The target, the MazF toxin from Methanoplanus: MPAYRKGDVVLATVGMNGRWPDKVRPAVIIRDSGGKDVELCPVTSRIPNSGNFIPVELYDFESGGLDMFSESYILLSEKRTIKKREIVCRKGRLSKEFILEITAAFSS

The starting nanobody binder: QVQLVESGGGLVQPGRSLRLSCAASGYTLSSVSVAWYRQAPGKQRELVASIFSLGRLLYADSVKGRFTISRDNGKNTVYLQMNSLKPEDTAVYYCNVAYINYWGQGTQVTVSS

Here is the predicted structure of the unmutated complex.
Amino acid sequence: MPAYRKGDVVLATVGMNGRWPDKVRPAVIIRDSGGKDVELCPVTSRIPNSGNFIPVELYDFESGGLDMFSESYILLSEKRTIKKREIVCRKGRLSKEFILEITAAFSS
Amino acid sequence: QVQLVESGGGLVQPGRSLRLSCAASGYTLSSVSVAWYRQAPGKQRELVASIFSLGRLLYADSVKGRFTISRDNGKNTVYLQMNSLKPEDTAVYYCNVAYINYWGQGTQVTVSS
Repeated sequence: MPAYRKGDVVLATVGMNGRWPDKVRPAVIIRDSGGKDVELCPVTSRIPNSGNFIPVELYDFESGGLDMFSESYILLSEKRTIKKREIVCRKGRLSKEFILEITAAFSS
Repeated sequence: QVQLVESGGGLVQPGRSLRLSCAASGYTLSSVSVAWYRQAPGKQRELVASIFSLGRLLYADSVKGRFTISRDNGKNTVYLQMNSLKPEDTAVYYCNVAYINYWGQGTQVTVSS
């Protein structure tokens, strides 16, 4: 069973805002407790007009991310739990410094 | 008891400047993400600028190079310096702390000849 870490960036089948149909989109892993499920936040290319989010740039990746949009937004308010089978592939990993920024944004 | 109070709005001519303030009481702004949003009549609220908990900045494309968001931790206040104002900047400006989804009352900015 694949294991993920906070800050891994994947493509996964997930919806946004609860109103959009599920589709394959970028997402950031927030937590993997070792089971069949994983917590993640979807990524969008449009500036949100509300909610908790943080922008991510290509320079925030420790590895990978070449297929990502140059300006993207991690939707912290849209954190959800999905089955690991809904993850299509890994696309990269965020830097330790940026993972600290994400962690701070959740707790503040 | 958290309070966010926006101030500094007013009526100004195009090309002029204003500085908005968002002062907090009952909550410390120094370690949180704070954003300015604006809403014009009949339009959807839009992000103007954000300062994130560790200092990352974000600006809407329409205001880049003209507006500057900053934080003064000693005064527990976040500012929006708005230079080269245009009629399109006319709106009510709101201060927001996203983590607790708290909004101030808003301050009106009107840019008109």

The site on the target combined strand residues F53, I54, P55 and Y73, helical residues including D60, F98, E101 and A104, and loop residues including N52, S107 and S108. The binder met it with all three CDRs and part of its framework. Numbering is sequential along each chain, rather than by an antibody scheme, and all mutations are in the binder.

Every structure and outcome here came from computed predictions, not from measured binding. Each mutant was made from, and compared with, the working design, the best one up to that point.

## Mutant 1: F52I

F52I underperformed the starting design in silico by a wide margin. In CDR2, F52 had rested against target strand residues F53, I54 and P55. The mutant could not be placed reliably, so its contacts were unknown, but a branched aliphatic side chain may cover this patch less well than a flat ring.

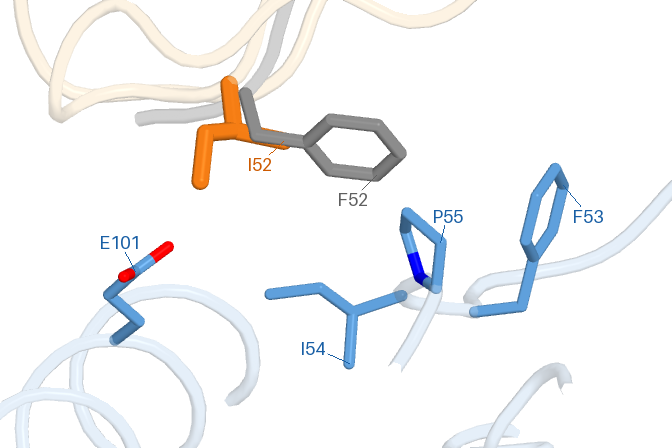
F52I overlaid on the earlier pose near target F53, I54 and P55, with the old side chain gray, the new one orange and target residues blue. Dashes in these pictures mark polar contacts in a single prediction; some don't hold up in repeat predictions, and the text doesn't count them.

## Mutant 2: L58F

L58F was far inferior by the score. The CDR2 leucine had nestled against target F53, P55 and Y73, and the mutant yielded no dependable pose. Both side chains are hydrophobic, so the ring's size or shape was the likelier problem.

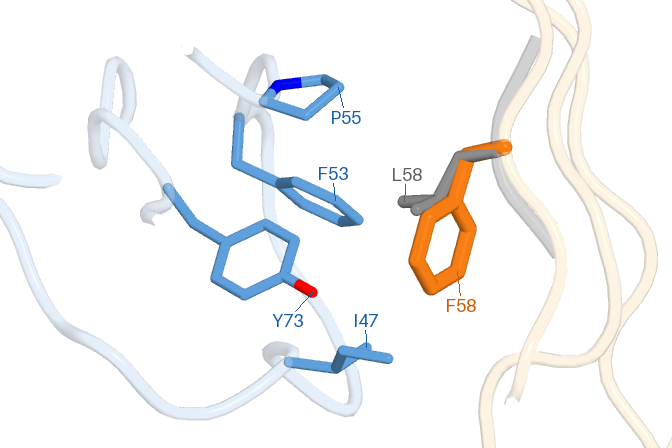
L58F overlaid on the earlier pose, with target I47, F53, P55 and Y73.

## Mutant 3: F52L/Y99F

F52L/Y99F underperformed badly in silico. It removed the CDR2 ring from the target strand, and the hydroxyl from Y99, a CDR3 residue lying along target F106, S107 and S108. The binder's placement became uncertain, and the two effects could not be separated.

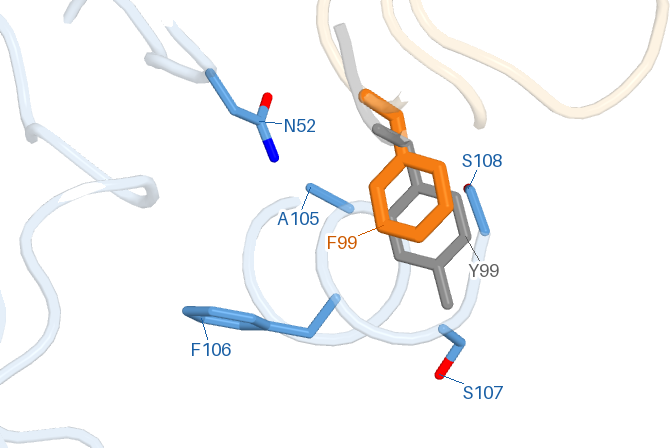
Y99F beside target F106, S107 and S108.

## Mutant 4: Y99S

Y99S was superior by the score and became the working design. Serine gave up tyrosine's contacts with target F106 and S107, but stayed against S108 and formed a hydrogen bond to its backbone. A smaller side chain may have fitted more easily beside the target's C-terminus.

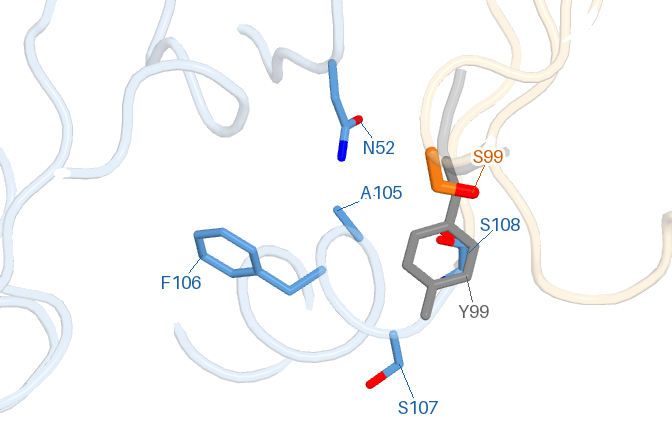
Y99S beside target F106, S107 and S108.

## Mutant 5: R56M

With R56M, the design was far inferior by the score. R56 in CDR2 had lain against target P55 and F98 while forming salt bridges with D60 and E101. Methionine touched only target I54 and P55. Being uncharged, it could not pair with the acids, which probably explained the loss.

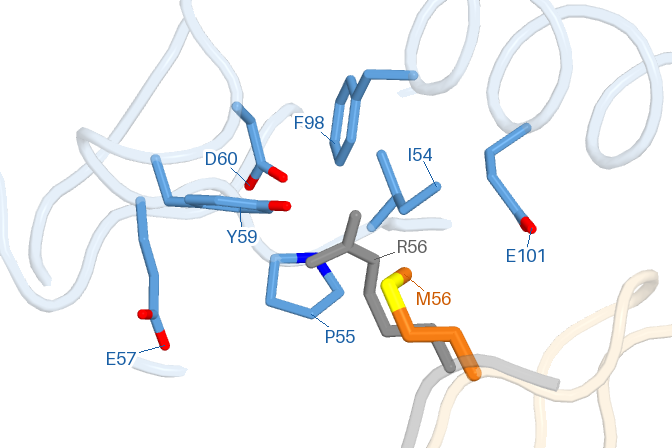
R56M among target I54, P55, D60, F98 and E101.

## Mutant 6: Y27H/S99V

Y27H/S99V outperformed the working design in silico, and both mutations were carried forward. In CDR1, histidine only grazed target S108, as tyrosine had. Valine at 99 lost the backbone hydrogen bond but touched target S107 as well as S108. Compact packing may have made up for that bond, though neither mutation could be credited alone.

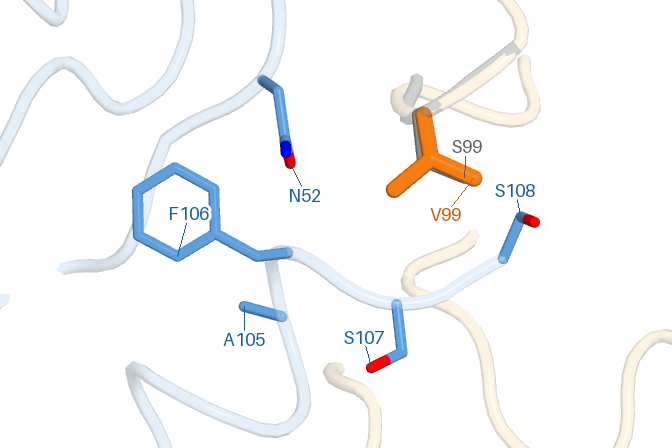
S99V beside target F106, S107 and S108.

## Mutant 7: H27N/S53R

H27N/S53R proved much inferior by the score. Asparagine lost the faint CDR1 contact with target S108. In CDR2, S53 had been hydrogen-bonded to the backbone of target A104, whereas arginine touched A104 without that bond. A small hydroxyl group may suit such a close approach to a helix, but the change at 27 could also have contributed.

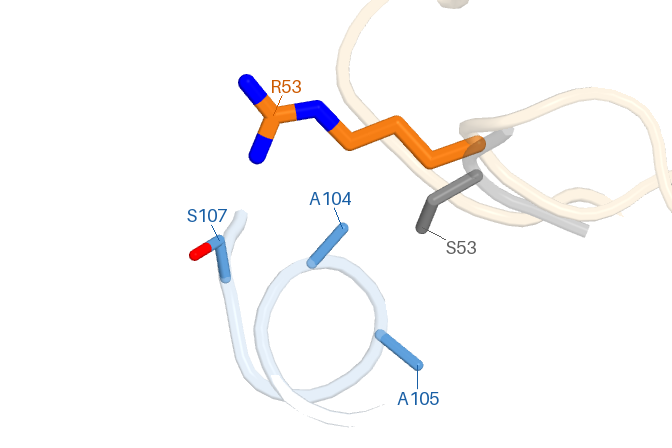
S53R near target A104, A105 and S107.

## Mutant 8: R56K

R56K underperformed heavily in silico. Lysine kept the contacts with target P55 and F98 and the salt bridge to D60, but not the one to E101. Binder S53 also lost its hydrogen bond to target A104. Positive charge alone seemed insufficient: arginine's broad guanidinium group can span acids that lysine's single amino group may not.

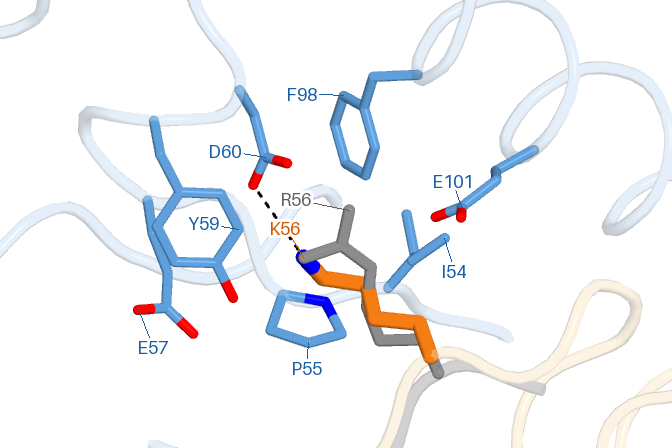
R56K among target P55, D60, F98 and E101.

## Mutant 9: L54A/R56G

By the score, L54A/R56G was greatly inferior. In CDR2, L54 had leaned on target helix residues E101 and A104, close to the salt bridges of R56. With both side chains cut back, no trustworthy pose emerged. Losing the arginine might have been enough, so little could be learned about alanine at 54.

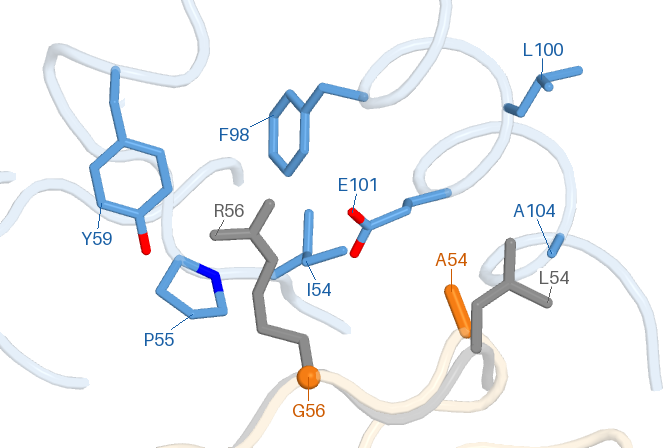
L54A/R56G overlaid on the earlier pose, with target P55, F98, E101 and A104.

## Mutant 10: A98M

A98M outperformed the working design in silico and replaced it. Alanine in CDR3 had reached only target N52. Methionine kept that contact and extended to target F53. Its flexible, nonpolar side chain is well suited to an aromatic neighbour, and the added packing plausibly accounted for the gain.

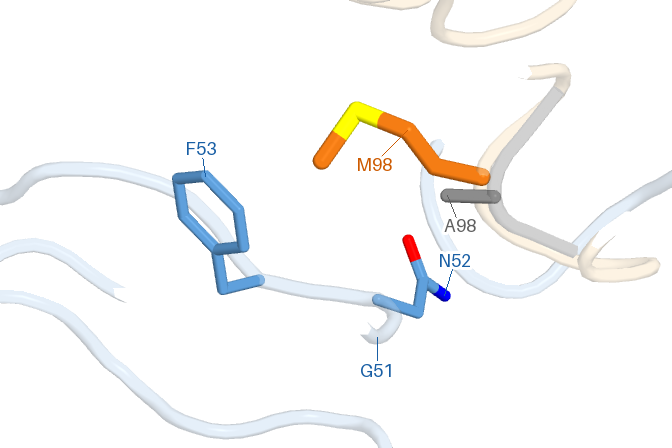
A98M beside target G51, N52 and F53.

## Mutant 11: S50R

S50R was inferior by the score, and by a large amount. This CDR2 serine had only brushed target F53, yet with arginine the complex could not be modelled with confidence. A lightly contacting position may still have had little room for a long, charged side chain.

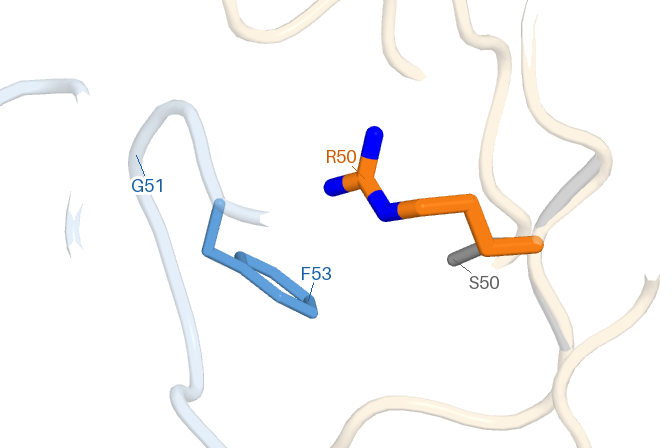
S50R overlaid on the earlier pose, with target G51 and F53.

## Mutant 12: R56I

In silico, R56I underperformed severely. Isoleucine touched target F98 and E101 but made no salt bridges, and both it and binder L58 lost contact with target P55. As with methionine, nonpolar contact apparently could not stand in for pairing with the acids.

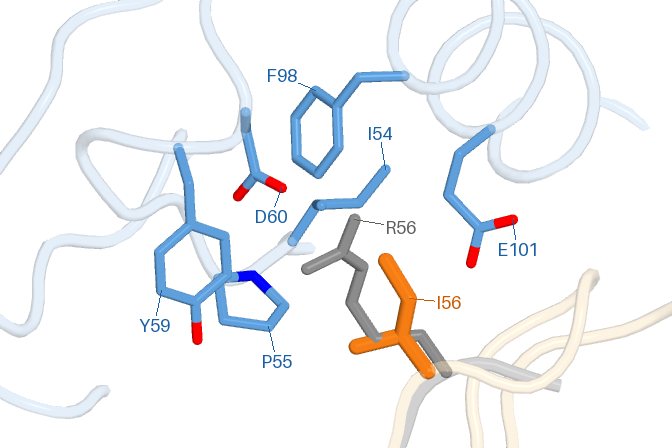
R56I among target P55, D60, F98 and E101.

## Mutant 13: F52L/R56K

F52L/R56K came out far inferior by the score. Leucine kept target I54 but lost F53 and P55. Lysine held target D60 and F98 but lost E101 and P55, while binder L54 gained a contact with target L100. R56K had already been costly alone, so the leucine's share remained uncertain.

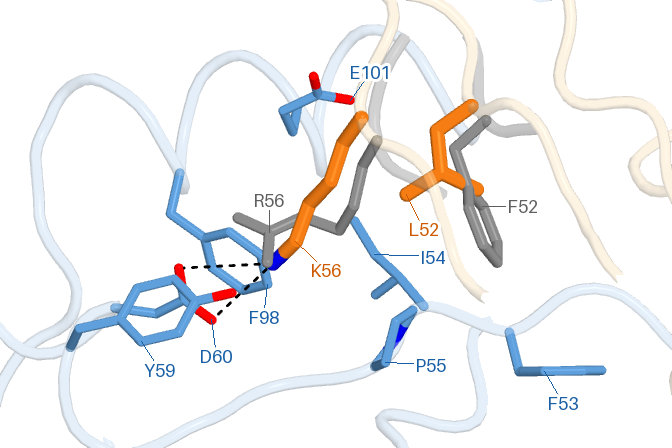
F52L/R56K with target F53, I54, P55, D60, F98 and E101.

## Mutant 14: F52I/S53L

F52I/S53L underperformed the working design markedly in silico. Isoleucine reached target I54 and P55 but missed F53, and leucine touched target A104 without serine's hydrogen bond. Binder V99 lost contact with target F106 and S107. New contacts, from binder R56 to target I54 and a salt bridge from binder K64 to target E71, evidently did not compensate. Either mutation could have contributed, though F52I had already fared poorly alone.

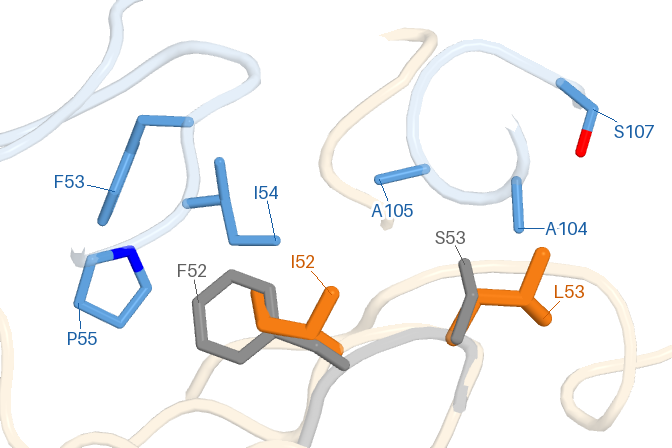
F52I/S53L with target F53, I54, P55 and A104.

## Mutant 15: S31T/L54F

S31T/L54F was inferior by the score. Neither serine nor threonine at CDR1 position 31 made lasting contact with the target. Phenylalanine at 54 added target L100 to E101 and A104, but binder S53 came away from target A104, losing its hydrogen bond, and binder L58 left target P55. The ring may have displaced its neighbours, although it was not tested alone.

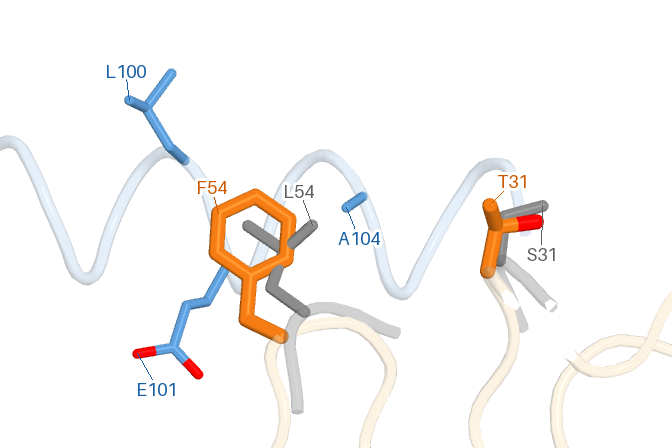
S31T/L54F, with target L100, E101 and A104 drawn.

## Mutant 16: L54Y

L54Y underperformed in silico. Where leucine had touched target E101 and A104, tyrosine met E97, F98 and E101, and the binder adopted a different pose. Like the phenylalanine mutant, this suggested that an aromatic ring at 54 fitted the original arrangement poorly.

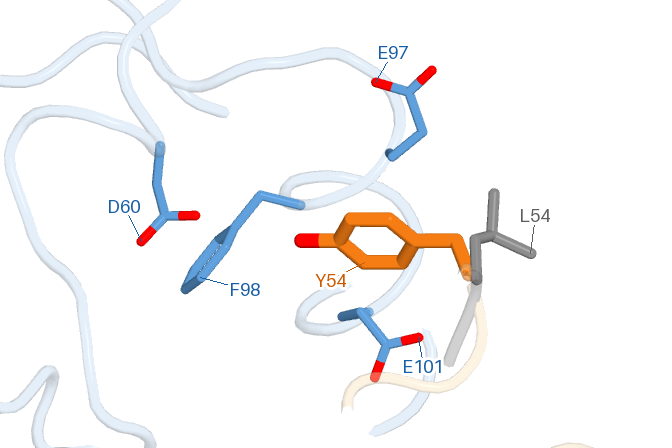
L54Y with the old binder overlaid on the new pose, near target E97, F98 and E101.

## What the target wants

The best design was mutant 10, carrying Y27H/A98M/Y99V relative to the start. It was far superior to the starting design by the score, and its interface was predicted with confidence.

Its sequence: QVQLVESGGGLVQPGRSLRLSCAASGHTLSSVSVAWYRQAPGKQRELVASIFSLGRLLYADSVKGRFTISRDNGKNTVYLQMNSLKPEDTAVYYCNVMVINYWGQGTQVTVSS

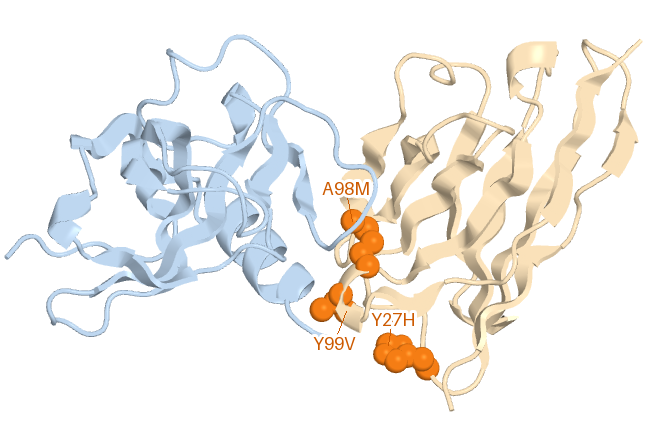
The whole final complex, with the target pale blue, the binder pale orange and the side chains that differ from the start as orange spheres.

The predictions favored an interface centred on an unchanged CDR2. Binder F52 supplied a ring against target F53, I54 and P55, with L58 alongside, and R56 bridged target D60 and E101. Serine at 53 bonded to the backbone of target A104, and leucine at 54 rested on the same helix. Framework Y37 and L47 added contacts with target N49, I47 and F53, but were never varied.

In CDR3, the predictions favored a long nonpolar side chain at 98, reaching target F53, and a compact one at 99, beside the target's C-terminus. Histidine at 27 touched target S108, though its own contribution was not isolated.

They argued against replacing R56, even with lysine, and against aliphatic residues at 52, rings at 54 or 58, and arginine at 50. Larger side chains at 53 also appeared unfavorable, although these were tried only alongside other mutations.